The target is 7,8-dihydroneopterin aldolase from a Chlamydiota bacterium.

Target sequence: MRGIIKIADLKVRCTIGVSSEEREKEQELSIDLDLESNFSKCVTTDAIEDAINYDEVIQLVRQTALSKPFRLLETFASELLHALFESFPVSWAKITVKKPALCAAIELERRR

Starting nanobody, numbered sequentially along the chain: EVQLVESGGGLVQAGGSLRLSCVASGIAFDEFVMAWYRQPPGNERDWVATILRKVLLYADSVKGRFTVSRDNAKNTLYLQMNSLEPEDTATYYCWDALRRIWGQGTLVTVSS

Here is the predicted structure of the unmutated complex.
Amino acid sequence: MRGIIKIADLKVRCTIGVSSEEREKEQELSIDLDLESNFSKCVTTDAIEDAINYDEVIQLVRQTALSKPFRLLETFASELLHALFESFPVSWAKITVKKPALCAAIELERRR
Amino acid sequence: EVQLVESGGGLVQAGGSLRLSCVASGIAFDEFVMAWYRQPPGNERDWVATILRKVLLYADSVKGRFTVSRDNAKNTLYLQMNSLEPEDTATYYCWDALRRIWGQGTLVTVSS
């Protein structure tokens, strides 16, 4: 049984920007995530250890934003995809990173 | 109180190797984002490497030469530095990204 975990409108504060001046100021990003995984075990056992814990996913998103000085949203989204596939049994993921102040967004997806 | 203490710095010839340690006291290392930064003489602090759960991230300038790792039982973060170059001369700091705590630094000098 394949299913999708959806996290919408996750607010993340970070210092992302091309120039060092842009990176001096915190910005707020809005992040949407779709994560595909196999739900067969967790729906049988009703056990949290057999499911993707979305609190841990949210923590990973915030930790990734703090992991290095990013210049581009694309680079952040790429590193987040990598971290998600390494940390969770995800078969497909889509990330939308929105910069509300600029009315701009990027979207990245990957299949395992 | 949470403290980070770096050690293992010193004088080394170009082409040599050093291993830096960062010992955390007052907390367990479990599931944290830990990083190494360095500050060359007269310059700003630059990101070097990060351990983000199971994902290892490296600055381009050190990729293939440096390896970050940790031993959670000893609350210790390591930076293995191989093929050292004079440009690697800096004070090296460990960084706890979630708690925003710096260590006091350990000096690495690479002579030609």

All structures and outcomes here are computed predictions that have not been tested by experiment.

The first mutant, V33I+L57V, is predicted to bind far less strongly than the starting design. In the starting design, V33 of CDR1 rests against the target's helical residues Q63 and S67, while L57 of CDR2 only grazes target S67, K68 and E79. The mutant cannot be placed reliably on the target, so its contacts are unknown. Isoleucine may crowd the helix, or valine may be too short at 57, but the two effects cannot be separated.

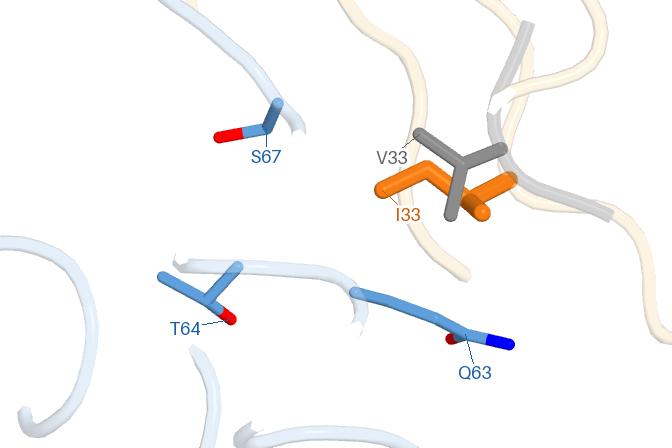
V33I is shown near target Q63, T64 and S67, with the old side chain in gray, the new one in orange and target residues in blue. Dashes in these pictures mark polar contacts in a single prediction; a bond that most other predictions lack is treated as absent in the text.

The sequence containing L57M is predicted to bind the target more tightly. Where the binder's leucine made only glancing contact, methionine settles against target S67. Its unbranched, flexible side chain probably reaches a surface that leucine fits less well. L57M is kept, and this mutant becomes the running best.

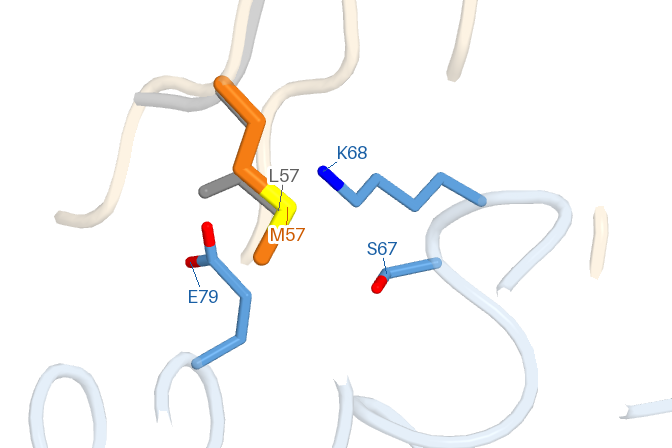
L57M is shown with target S67, K68 and E79.

Where V33S+T50S is made, the binder's predicted affinity falls steeply. In the running best, T50 of CDR2 lies against target S67 and hydrogen bonds to its backbone, and binder V33 contacts the same serine. The mutant has no dependable binding geometry. Serine retains a hydroxyl at 50, but both swaps remove nonpolar bulk, which may loosen the fit around the target helix.

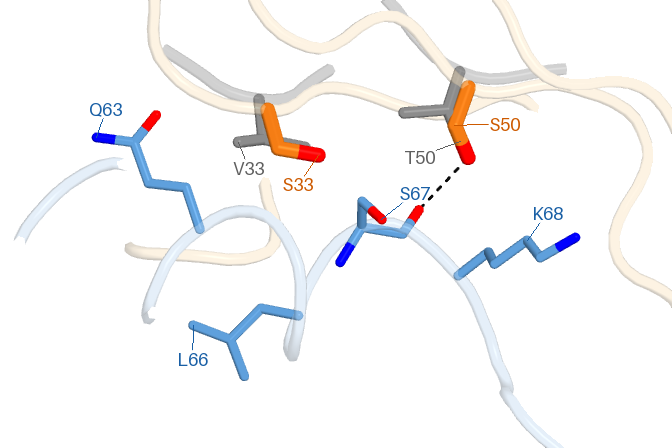
V33S+T50S is shown with target Q63, L66, S67 and K68.

It would seem from the prediction that V33Y+R100N leaves affinity for the target much lower. Tyrosine puts a large ring where the binder's compact valine met target Q63 and S67. Neutral asparagine cannot reproduce the salt bridge from R100, in CDR3, to E26 in a target loop. Either change could be costly, and the modelled complex is too uncertain to tell them apart.

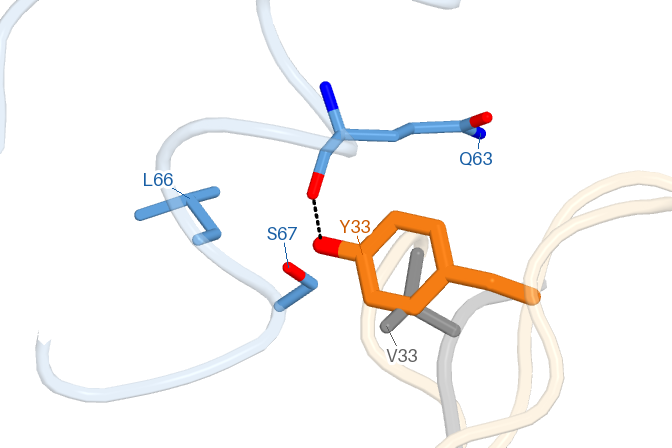
V33Y is shown with target Q63, L66 and S67.

The short version for V33N: predicted binding is far worse. The binder's asparagine stays against target Q63 and gains a hydrogen bond to its backbone, but loses valine's contact with target S67. Because this swap is made alone, it shows the sensitivity of position 33 directly. A polar amide must give up water to enter an interface, and one hydrogen bond apparently does not repay that cost and the lost packing.

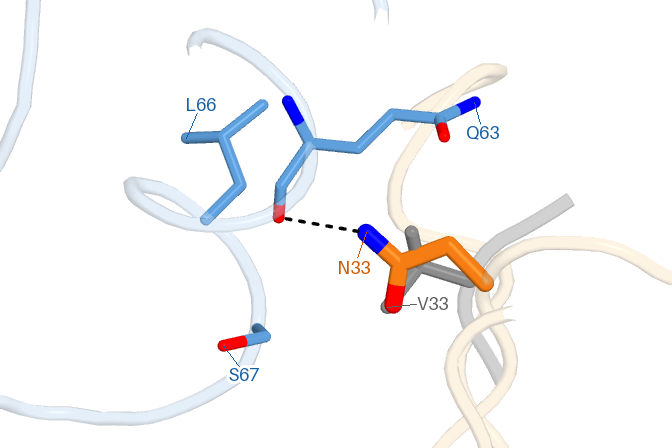
V33N is shown with target Q63, L66 and S67.

Binding is next assessed for T50I+L52Q+R53S, which is predicted to bind much less strongly than the running best. All three swaps lie in CDR2. Isoleucine lacks the hydroxyl of binder T50, the residue that bonds to the target's S67 backbone. Glutamine brings a polar group to where binder L52 covered target L60, Q63 and T64. Serine is too short to imitate binder R53, which lay along target L60 and hydrogen bonded to Q63. No trustworthy placement emerges, and the loss cannot be assigned to one swap.

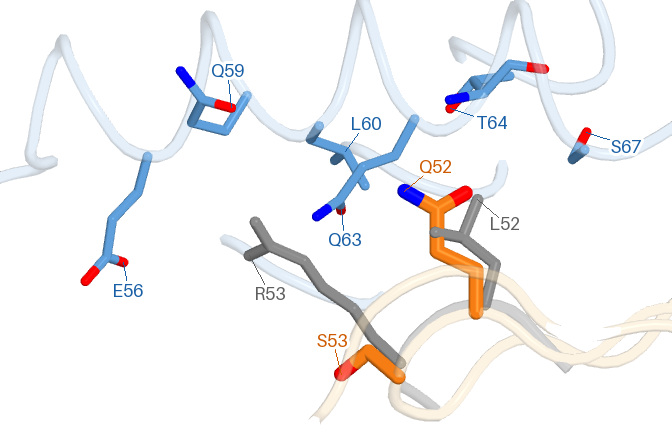
L52Q+R53S is shown laid onto the earlier design's pose, with target E56, Q59, L60, Q63, T64 and S67.

The sequence containing R53I is predicted to bind far more loosely. Isoleucine only brushes target L60 and Q63, giving up arginine's packing and hydrogen bond. Elsewhere, the backbone of binder V33 gains a hydrogen bond to target Q63, while binder V55 loses contact with target H82. A bulky, β-branched side chain may sit awkwardly in this part of CDR2 while offering little contact in return.

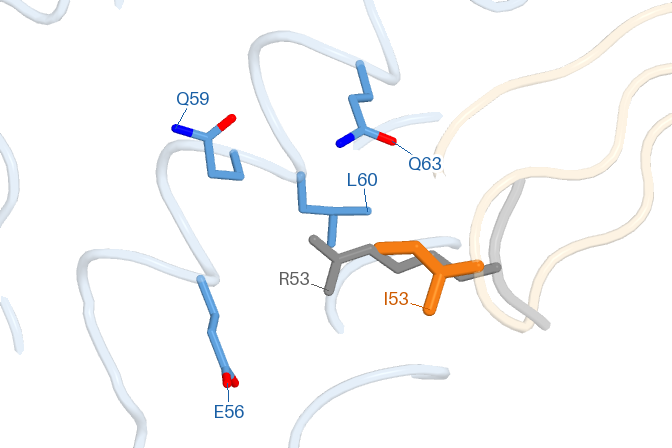
R53I is shown with target E56, Q59, L60 and Q63.

Where E31M+L52V+R100E is made, modelled affinity drops sharply. E31, in CDR1, had only a slight contact with target Q63. Valine shortens the binder side chain that covered target L60, Q63 and T64, and glutamate at 100 replaces the positive partner of target E26 with a like charge. Poorer packing and repulsion are both plausible, although the mutant yields no reliable complex in which to check them.

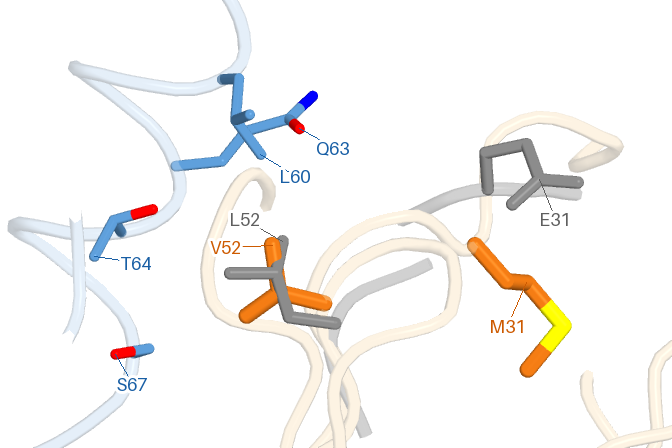
L52V and E31M are shown with target L60, Q63, T64 and S67.

R53S+M57F would seem to leave predicted affinity much lower. Serine removes the long binder side chain that reached target L60 and Q63, and phenylalanine puts a rigid ring where methionine lay against target S67. The ring may be hard to accommodate, but the mutant's position on the target is unresolved and neither swap is tested alone.

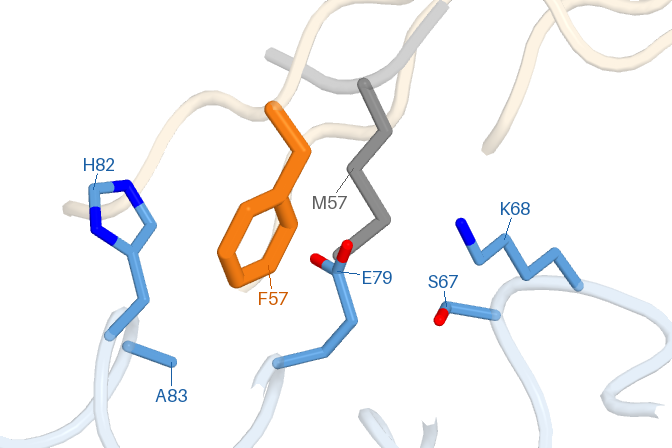
M57F is shown with target S67, K68, E79, H82 and A83.

In short, R53M is expected to bind worse. Methionine preserves the contact with target L60 but loses arginine's hydrogen bond to target Q63, and the backbone of binder V33 again gains a bond to that glutamine. The penalty is smaller than for R53I, suggesting that in this background a flexible chain replaces arginine better than a branched one does.

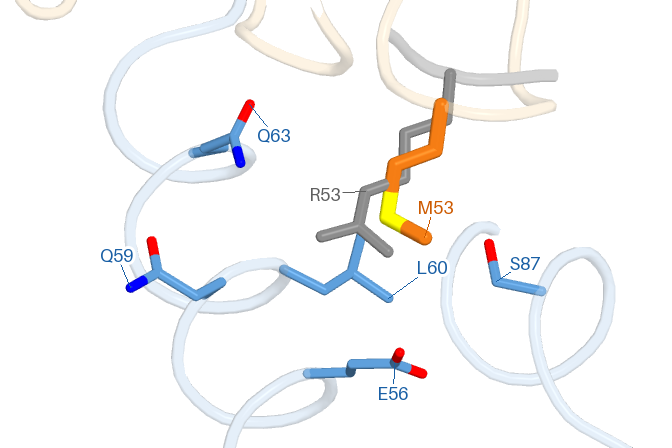
R53M is shown with target E56, Q59, L60, Q63 and S87.

The L52I+R53L mutant is predicted to bind far less strongly than the running best, which still carries only L57M. Isoleucine moves the branch of binder residue 52 closer to the backbone, changing the shape presented to target L60, Q63 and T64. Leucine at 53 cannot form arginine's hydrogen bond to target Q63. No convincing complex is obtained, so hydrophobic character at these positions does not appear to be enough.

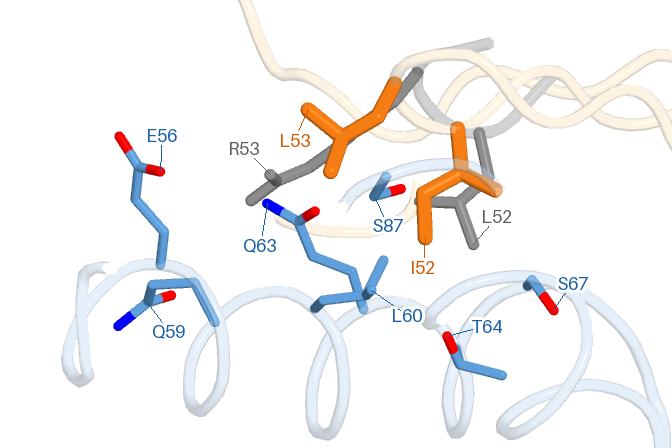
L52I+R53L is shown with target E56, Q59, L60, Q63, T64, S67 and S87.

The sequence containing L52F+R100K binds more tightly in the prediction. Phenylalanine retains leucine's contacts with target L60, Q63 and T64 and extends to S67. Lysine keeps the positive charge at 100, although here it only just reaches target E26. Binder R53 gains a salt bridge to target E56, a hydrogen bond to Q59 and packing against Q63, while binder V55 loses contact with target H82. Broader coverage of the helix by the ring is a reasonable explanation, though neither swap is isolated. Both join L57M in the running best.

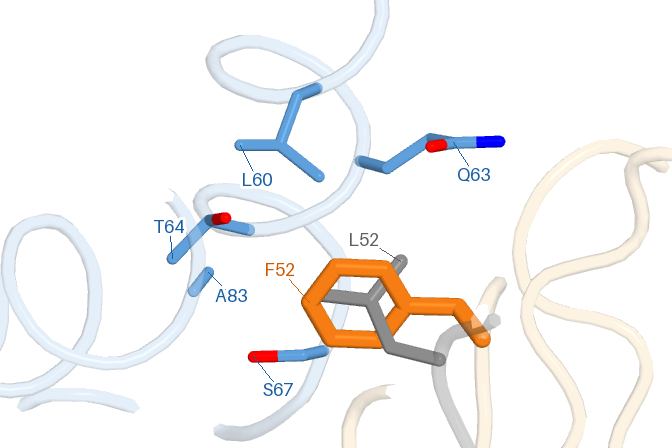
L52F is shown with target L60, Q63, T64, S67 and A83.

Where E31R+F52L+R53T is made, predicted affinity declines steeply. In the running best, binder E31 hydrogen bonds to target Q59 and, through its backbone, to Q63, whereas arginine merely skims Q63. Returning to leucine at 52 gives up target S67. Threonine at 53 loses the bonds to target E56, Q59 and Q63 and the packing on L60, leaving faint contact with Q63 and S87. Binder V55 gains contact with target E86, apparently too little to offset these combined losses.

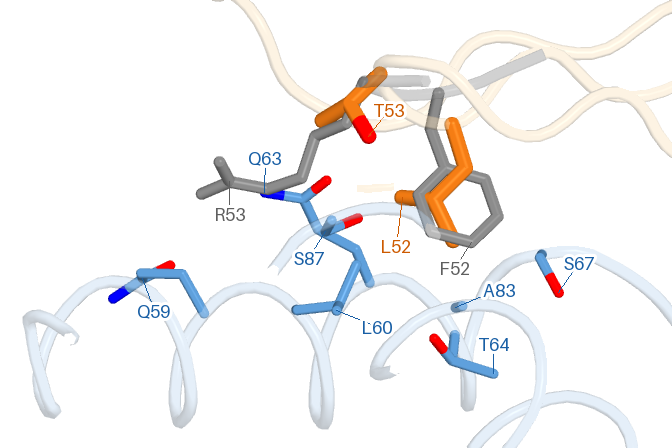
F52L+R53T is shown with target Q59, L60, Q63, T64, S67, A83 and S87.

It would seem that A28D leaves predicted affinity about where it was. Neither alanine nor aspartate at this CDR1 position makes a persistent contact with the target, which probably explains why the added charge is tolerated. Binder R53 loses its hydrogen bond to target Q59 without evident cost. The swap is not carried forward.

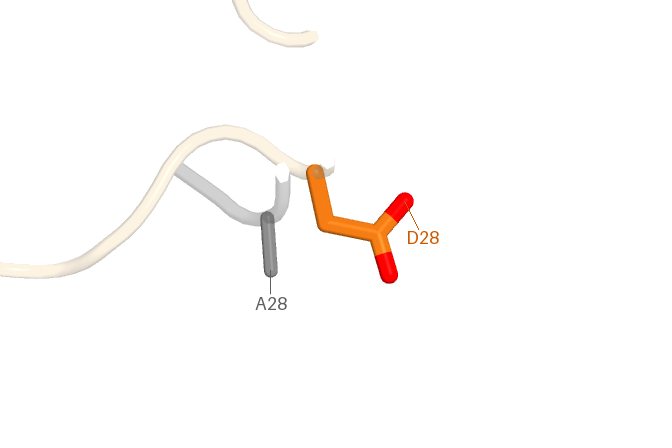
A28D is shown, with no target residue close enough to be drawn.

The short version for D30S+F32S+R53G: predicted binding is better. Binder positions 30 and 32, in CDR1, have no lasting contact with the target before or after. Glycine at 53 gives up all of arginine's interactions with target E56, Q59, L60 and Q63, so the contacts at the swapped positions do not explain the gain. Glycine may allow a more favorable CDR2 backbone shape, or the serines may relax CDR1, but these possibilities are not separated. Arginine is evidently dispensable in this combination, and all three swaps enter the running best.

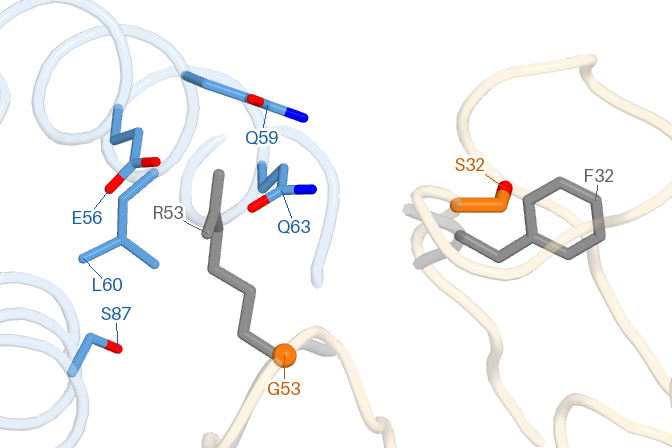
R53G and F32S are shown with target E56, Q59, L60, Q63 and S87.

Assessed for binding, F52P is predicted to be far weaker than the running best. The swap removes the binder ring that spans target L60, Q63, T64 and S67, and the mutant has no well-defined position on the target. Proline offers much less surface and constrains the backbone, so it probably both uncovers the helix and distorts CDR2.

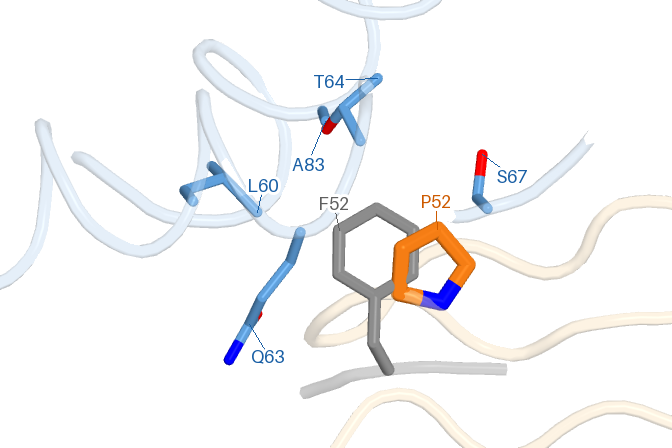
F52P is shown with target L60, Q63, T64, S67 and A83.

The sequence containing F52H+K54V+A97Q is expected to bind much more loosely. Histidine keeps a ring at binder position 52, but a smaller and more polar one. K54, in CDR2, only approached target E86 and S87, and valine removes its charge. Glutamine adds polar bulk where A97, in CDR3, fitted against target L66. The mutant cannot be docked with any certainty, and any of the three swaps could contribute.

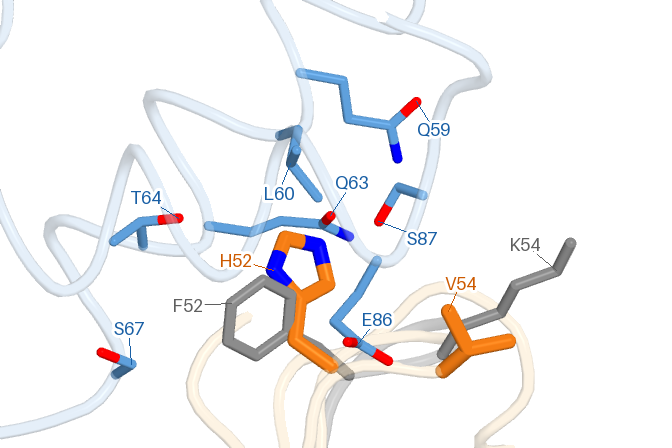
F52H+K54V is shown laid onto the earlier design's pose, with target Q59, L60, Q63, T64, S67, E86 and S87.

The best design overall carries D30S+F32S+L52F+R53G+L57M+R100K. It is predicted to bind far better than the starting nanobody, and its interface is modelled with confidence.

Final sequence: EVQLVESGGGLVQAGGSLRLSCVASGIAFSESVMAWYRQPPGNERDWVATIFGKVLMYADSVKGRFTVSRDNAKNTLYLQMNSLEPEDTATYYCWDALRKIWGQGTLVTVSS

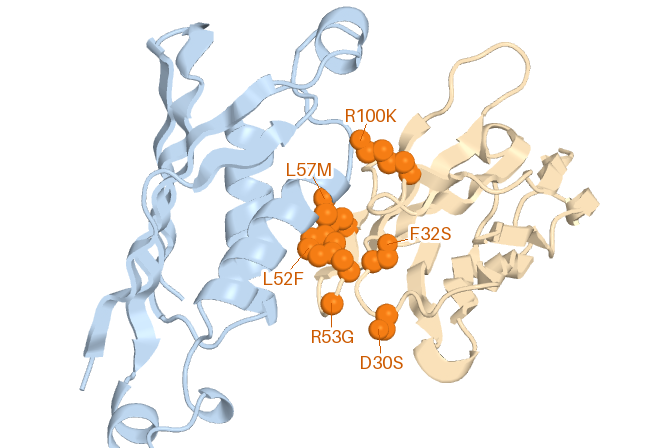
The whole final complex is shown with the target in pale blue, the binder in pale orange and the side chains that differ from the start as orange spheres.

The predictions favor a binder that closely covers the target helix bearing L60, Q63, T64, L66 and S67. In the final design this takes a large nonpolar ring at binder position 52, a compact valine at 33 against target Q63 and S67, and a threonine at 50 that hydrogen bonds to the S67 backbone. A flexible methionine is favored over leucine at 57, where it now reaches target S67, K68 and E79. Around this core, the backbone of binder E31 bonds to target Q63, binder A97 meets target L66 and binder V55 meets target A83. Framework residues W47 and Y37 rest on the target's P69, with W47 also contacting K68. Both arginine and lysine at binder position 100 can form a salt bridge with target E26, as K100 does in the final complex.

The predictions most directly disfavor asparagine at binder position 33, proline at 52, and isoleucine or, less severely, methionine in place of R53. Position 53 need not contact the target at all, since glycine serves alongside S30, S32 and F52. Other replacements of V33 or T50, smaller or polar residues at 52, and loss of the positive charge at 100 are also best avoided, although that evidence comes from mutants with several swaps.